User: The target is a bacterial protein containing a DUF1902 domain, and the binder is a nanobody.

Target sequence: MPARKTIHVKAIWDDEAKVWVAESDDVPGLITEANAWDRLMEKLRVLIPELLEANEILKQAGLPKQF

Starting nanobody: QVQLVESGGGLVQAGGSLRLSCAASGFTFSDYAMHWYRQAPGKEREWVAAIAQHSGYTHYADSVKGRFTISRDNAKNTVYLQMNSLKPEDTAVYYCNVIVILSSTTGVNYWGQGTQVTVSA

Here is the predicted structure of the unmutated complex.
Amino acid sequence: MPARKTIHVKAIWDDEAKVWVAESDDVPGLITEANAWDRLMEKLRVLIPELLEANEILKQAGLPKQF
Amino acid sequence: QVQLVESGGGLVQAGGSLRLSCAASGFTFSDYAMHWYRQAPGKEREWVAAIAQHSGYTHYADSVKGRFTISRDNAKNTVYLQMNSLKPEDTAVYYCNVIVILSSTTGVNYWGQGTQVTVSA
Repeated sequence: MPARKTIHVKAIWDDEAKVWVAESDDVPGLITEANAWDRLMEKLRVLIPELLEANEILKQAGLPKQF
Repeated sequence: QVQLVESGGGLVQAGGSLRLSCAASGFTFSDYAMHWYRQAPGKEREWVAAIAQHSGYTHYADSVKGRFTISRDNAKNTVYLQMNSLKPEDTAVYYCNVIVILSSTTGVNYWGQGTQVTVSA
């Protein structure tokens, strides 16, 4: 089975807080902000895999690792 | 040393309210979004709520929308979960969580010890 191929992220500019705010219906719990677009993208590249792991979505597709 | 310490759990009757707190230390709290998760006995951990760093933007799981409110106080390094209209199915250990970004390629999930919430019929 192919893994999720596309994660849709919505980003909006919050003019009061002077940040881009990102969220996604495809990644439960994804919310973050940054004051520059490049910084927002850098955060998302790290946060999305970590959130999928925390939500155990990646573990449901494979076997959990145990020490 | 990152630490997250939850408090405010307890026993409550259905329809009641509780307010959870999570005191954070060991990282720059205001730089990170904060999350609440819960885990009921015999079930997988479930995301509950998230809050952005400064903008006040929040997101909730469908099962708690309209009943739970996440908030934060960056001056006190604390995130809160106000839980109203509690149901027996809300019974769980509630965990505070943060993903700390260590580099452009590395993030780490940190979890608190959890606080027990028990809702009796």

What is the site like?

Expert: It spans a helical face including Lys43, Leu47, Glu50 and Leu51, a loop from Pro28 to Ile31, and strands bearing Val19 and Glu33. Numbering is sequential along each chain, not an antibody scheme. All structures and outcomes here come from computation, not experiment.

User: Does the first candidate, H54R, lose affinity for the target?

Expert: No, predicted affinity is preserved. In CDR2, arginine gives up histidine's side-chain hydrogen bond to target Glu33 but keeps the backbone one, so the former seems dispensable. The starting design stays.

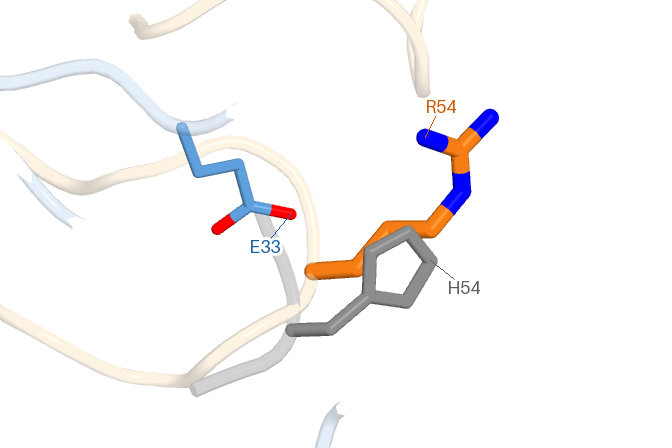
H54R beside target Glu33, with the old side chain gray, the new one orange and target residues blue. Throughout, dashed lines are the polar contacts of just the one model drawn; some don't hold up in repeat predictions, and the text doesn't count them.

User: How does D31N/H54F affect binding?

Expert: Unfavourably: predicted binding suffers. Phe54 lies against target Val19 and Glu33, but CDR1 position 31 loses its faint touch on target Lys43, and binder Gln53 its hydrogen bond to target Thr32. Either replacement could be responsible.

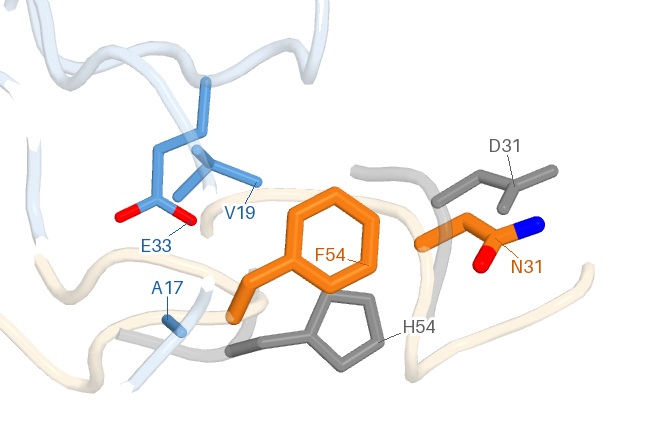
D31N/H54F, with target Ala17, Val19 and Glu33.

User: Would S55R/N109S outcompete the best design so far?

Expert: No, it is predicted to lose. CDR2 position 55 gives up its hydrogen bonds to target Glu33, and CDR3 position 109 those to Glu50. Both losses may contribute.

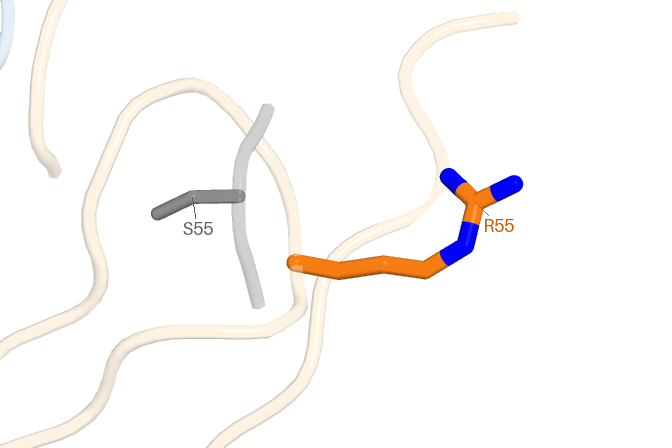
S55R, with the old binder laid onto the new pose and no target residue close enough to draw.

User: Should A33T/G107S keep, gain or lose binding?

Expert: It is expected to lose binding. Thr33 in CDR1 adds a hydrogen bond to the backbone of target Ile31, and Ser107 in CDR3 adds one to Glu50. However, binder Asn109 loses its bond to that glutamate's side chain, perhaps through competition.

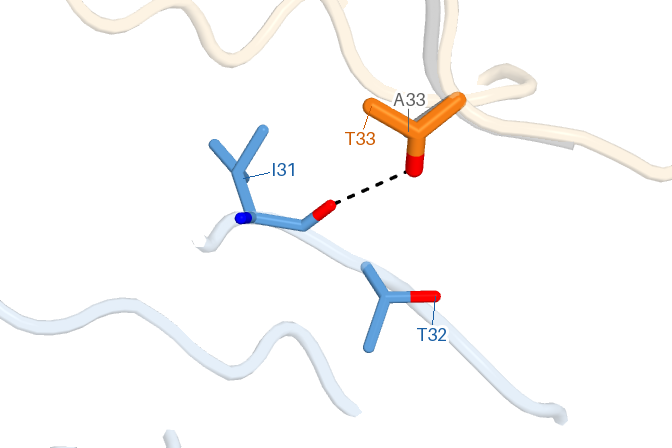
A33T, with target Ile31 and Thr32.

User: Is H59A/G107A better, worse or a tie?

Expert: A predicted tie, so it is not kept. CDR2 position 59 only grazes the target with either side chain. Ala107 settles against target Val46, while binder Tyr57 leaves target Ile12, possibly an even trade.

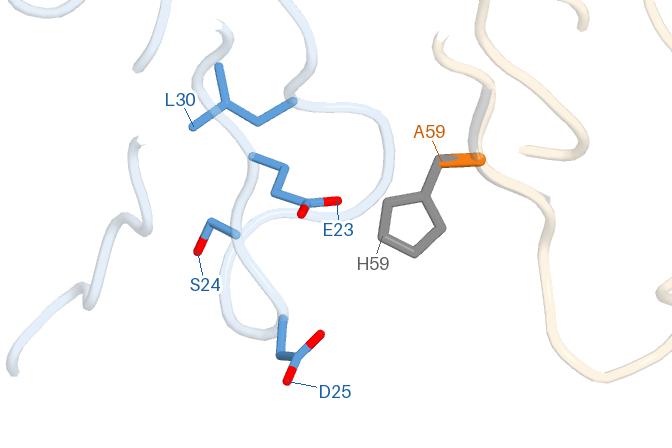
H59A, with target Glu23, Ser24, Asp25 and Leu30.

User: What is the expected outcome of D31Y?

Expert: Binding is likely impaired. Like aspartate, tyrosine only brushes target Lys43. Losing a negative charge near that lysine may matter, which would also fit D31N, but the contacts give no clear explanation.

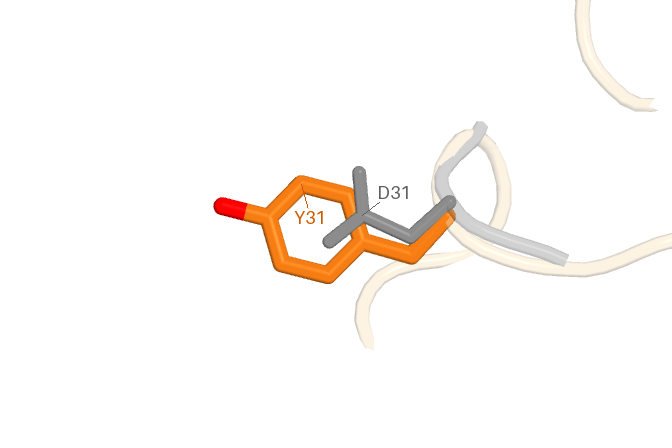
D31Y, with no target residue close enough to draw.

User: Does A50Q lose affinity?

Expert: Yes, a large loss is predicted. This CDR2 alanine rests against target Gly29. Glutamine adds hydrogen bonds to the backbone of Gly29 and Leu30, but binder Tyr57 loses target Ile31, suggesting there is little spare room here.

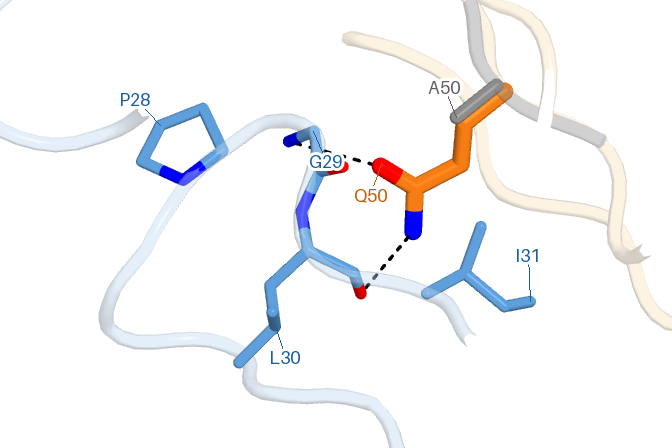
A50Q, with target Pro28, Gly29, Leu30 and Ile31.

User: How would you characterise I99R?

Expert: Very unfavourable for predicted binding. Ile99 in CDR3 nestles against target Leu47, Glu50 and Leu51. With arginine the complex cannot be modelled reliably, so its contacts are unknown. Burying a charge among leucines is probably costly.

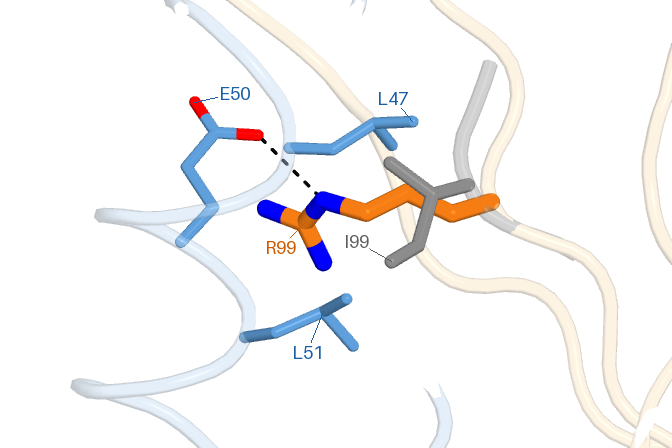
I99R, with target Leu47, Glu50 and Leu51.

User: Would Q53E/I101F outcompete the best design so far?

Expert: Yes, it is predicted to win, and both replacements carry forward. In CDR2, Glu53 keeps glutamine's hydrogen bonds to target Thr32 and the Glu33 backbone, and adds a salt bridge to Lys43, though it sits near Glu33's negative charge. In CDR3, Phe101 covers target Lys43, Val46 and Leu47 as isoleucine does, with a broader surface. Either could supply the gain.

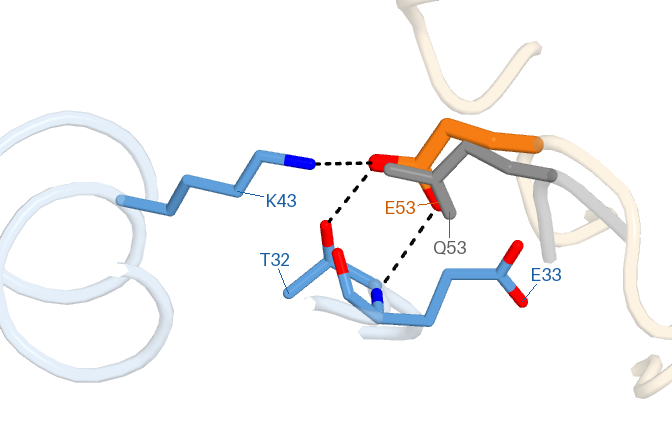
Q53E, with target Thr32, Glu33 and Lys43.

User: Is S55Y expected to keep, gain or lose binding?

Expert: It is likely to gain, and joins the best design so far. Tyrosine gives up serine's side-chain hydrogen bond to target Glu33, keeps the backbone one, and lays its ring across Ala17, Val19 and Glu33. Covering that largely nonpolar patch seems worth more than the lost bond.

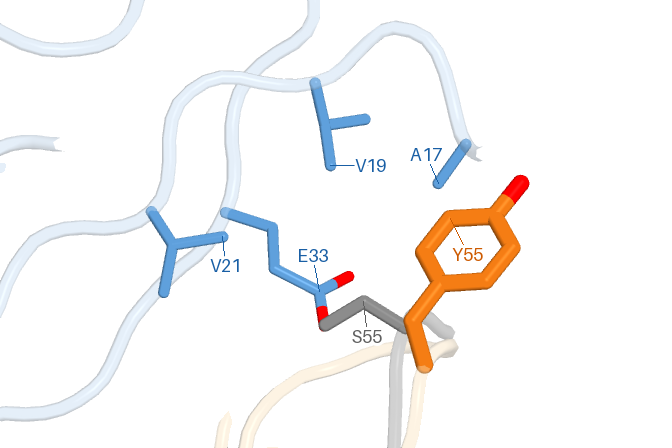
S55Y, with target Ala17, Val19, Val21 and Glu33.

User: Better, worse or tie for A33F/Y110D?

Expert: Worse, by prediction. Where alanine now just skims target Ile31, Phe33 reaches Leu30, Ile31, Thr32, Leu47 and Leu51. CDR3 position 110 has no stable contact either way. Crowding or an indirect effect of Asp110 is possible, but the contacts do not explain the drop.

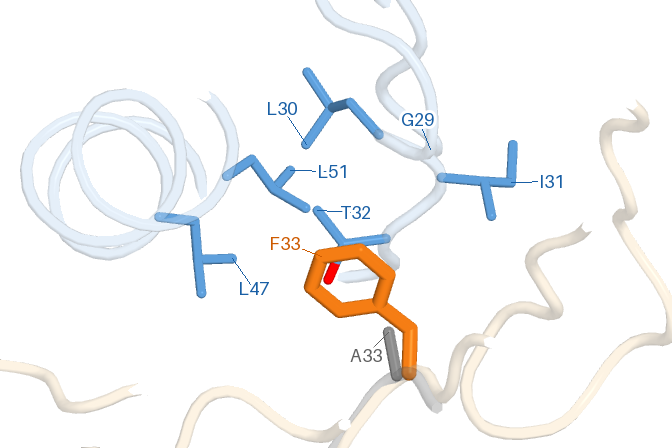
A33F, with target Gly29, Leu30, Ile31, Thr32, Leu47 and Leu51.

User: What is the expected outcome of Y55S/N109T?

Expert: Binding is likely impaired. Ser55 recovers its side-chain bond to target Glu33 but uncovers Ala17 and Val19, undoing the earlier gain. Thr109 still bonds to target Glu50 but misses the backbone that asparagine reaches, which may add to the cost.

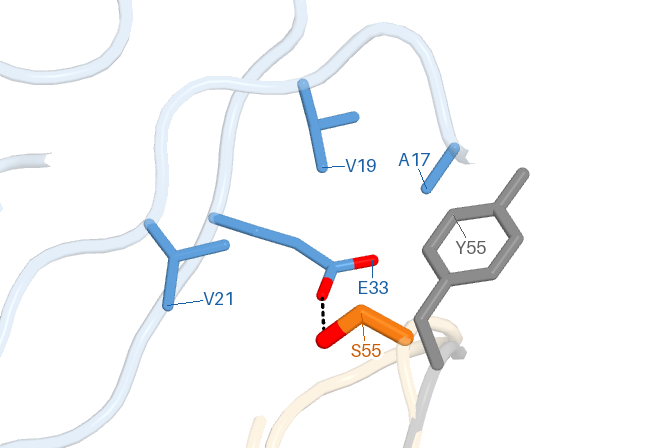
Y55S, with target Ala17, Val19, Val21 and Glu33.

User: Does E53Y/Y55D lose affinity?

Expert: Yes, predicted affinity falls sharply. Tyr53 has only a hydrogen bond to target Lys43 in place of the salt bridge, and loses Thr32. Asp55 abandons the nonpolar patch and sits near target Asp14, where like charges probably repel.

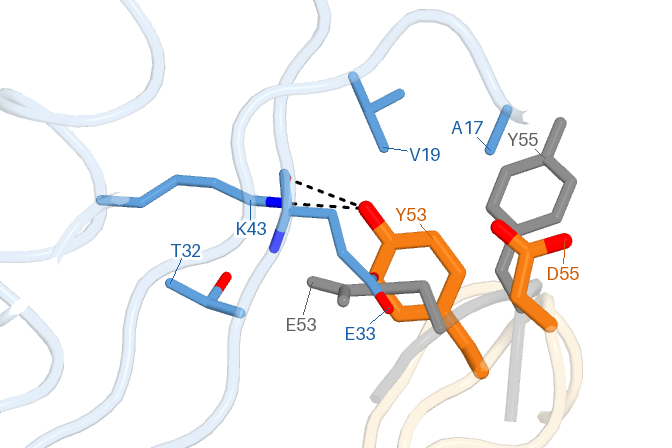
E53Y/Y55D, with target Ala17, Val19, Thr32, Glu33 and Lys43.

User: How does I99W/S104R affect binding?

Expert: Predicted binding suffers badly. Trp99 keeps isoleucine's partners and reaches target Ala54, but binder Tyr37 and Arg45 lose their hold on that alanine, as though displaced. Arg104 in CDR3 turns a contact with target Glu42 into a salt bridge, yet lies near the like-charged Arg39. Bulk and repulsion could both contribute.

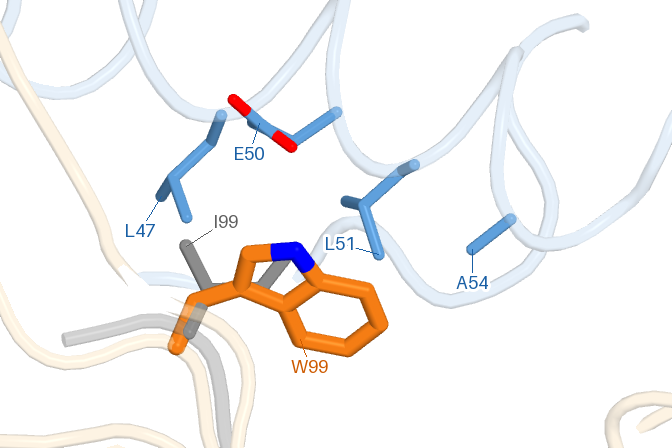
I99W, with target Leu47, Glu50, Leu51 and Ala54.

User: Would T106D outcompete the best design so far?

Expert: Plausibly not; they are predicted to be evenly matched, and Thr106 stays. Either side chain at this CDR3 position only grazes target Val46, so little seems to depend on it.

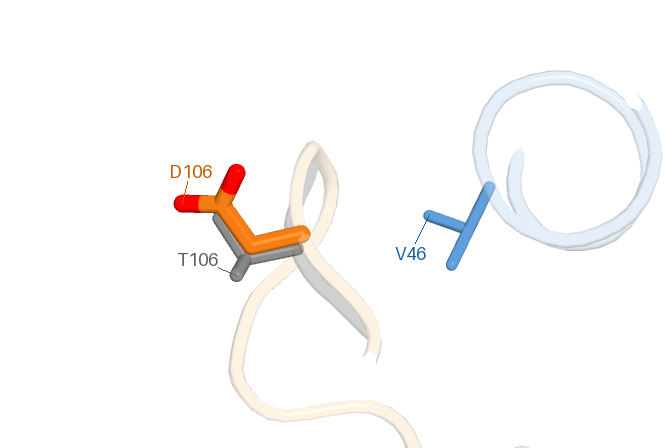
T106D, with target Val46.

User: Should G107R keep, gain or lose binding?

Expert: It is expected to lose a great deal. Arginine presses against target Val46, which glycine only skirts, but binder Asn109 loses its hydrogen bonds to target Glu50. The serine candidate also disturbs that pairing while the alanine one spares it, suggesting this position should stay small and out of Asn109's way.

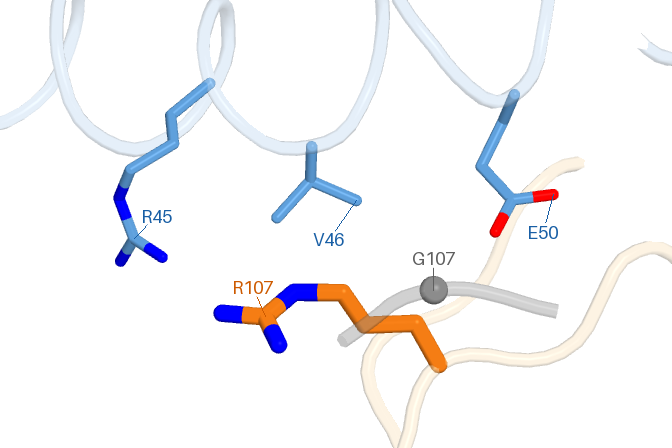
G107R, with target Arg45, Val46 and Glu50.

User: Is Y55R better, worse or a tie?

Expert: It is predicted to be worse. Arginine forms salt bridges with target Asp14 and Glu16 and still meets Ala17, but loses the ring's packing against Val19 and Glu33. These charge pairs apparently cannot make up for it.

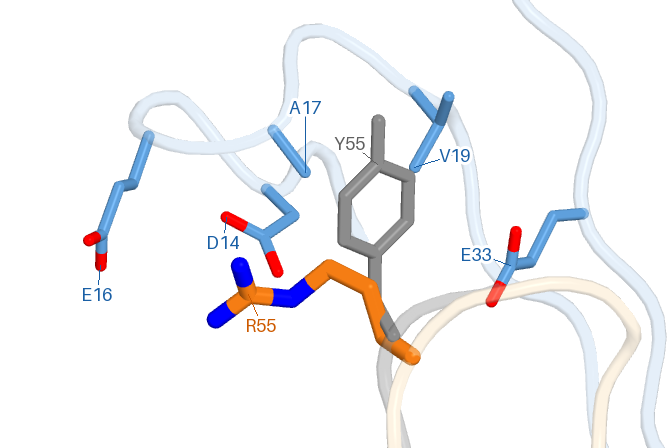
Y55R, with target Asp14, Glu16, Ala17, Val19 and Glu33.

User: What is the expected outcome of T58I/T105Y?

Expert: Binding is likely comparable, so neither is kept. CDR2 position 58 loses a faint touch on target Ile31, while CDR3 position 105 goes from brushing Val46 to leaning on target Arg45. Binder His59 gains a hydrogen bond to target Glu23 and binder His35 loses one to target Gly29, so the changes may cancel.

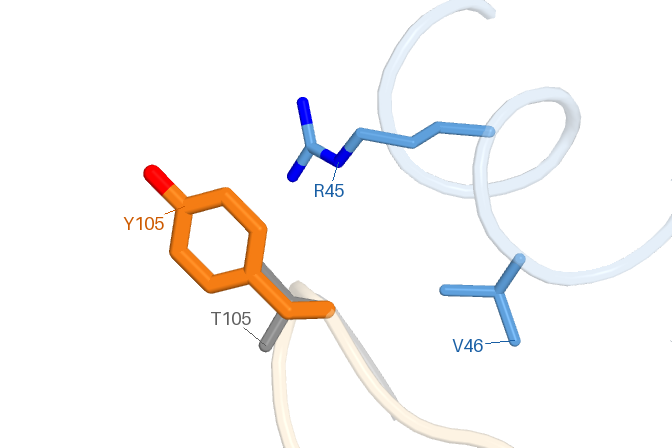
T105Y, with target Arg45 and Val46.

User: Does H35E/H59Q lose affinity?

Expert: No, it gains predicted affinity, and both replacements are kept. Where His59 only skims the surface, Gln59 hydrogen-bonds to target Glu23 and rests against Ile31. In CDR1, Glu35 still meets target Gly29 but loses histidine's bond to its backbone and the contact with Leu51. Gln59 has the more evident gains, though neither replacement is tried alone.

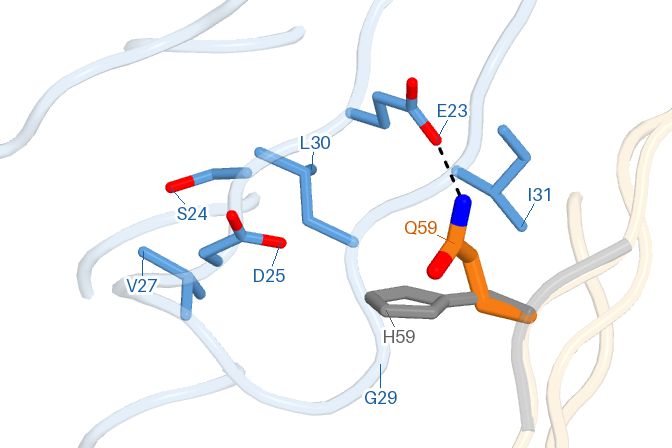
H59Q, with target Glu23, Ser24, Asp25, Val27, Gly29, Leu30 and Ile31.

User: Which design is best overall?

Expert: The one carrying H35E/Q53E/S55Y/H59Q/I101F. It is predicted to bind far better than the start, with a confidently modelled interface.

Final nanobody: QVQLVESGGGLVQAGGSLRLSCAASGFTFSDYAMEWYRQAPGKEREWVAAIAEHYGYTQYADSVKGRFTISRDNAKNTVYLQMNSLKPEDTAVYYCNVIVFLSSTTGVNYWGQGTQVTVSA

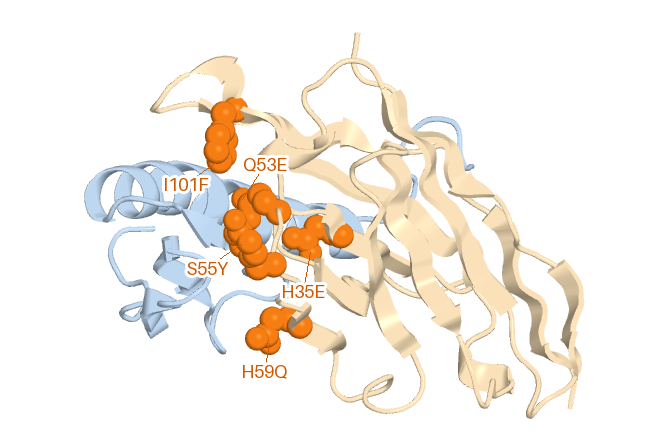
The final complex, target pale blue and binder pale orange, with side chains that differ from the start as orange spheres.

User: What does this target want from a binder?

Expert: On the helical face, the predictions favor hydrophobic side chains that fit: Ile99 against target Leu47 and Leu51, and Phe101 over Val46 and Leu47. Binder Asn109 supplies hydrogen bonds to target Glu50, and framework Tyr37 and Trp111 flank target Ala54.

Along the strands, they favor an aromatic ring at binder position 55 over target Ala17 and Val19, with backbone bonds from positions 54 and 55 to target Glu33. The best design also pairs its Glu53 with target Lys43, and its Tyr57 and Gln59 with target Asp14 and Glu23. Against the loop, a small Ala50 lies beside framework Trp47 at target Gly29.

They disfavor arginine and probably extra bulk at binder position 99, long side chains at 50 and 107, charge at 55, and probably replacing Asp31 or enlarging Ala33. A new hydrogen bond or salt bridge seldom appears to pay when it costs existing packing or displaces a neighbour's bond.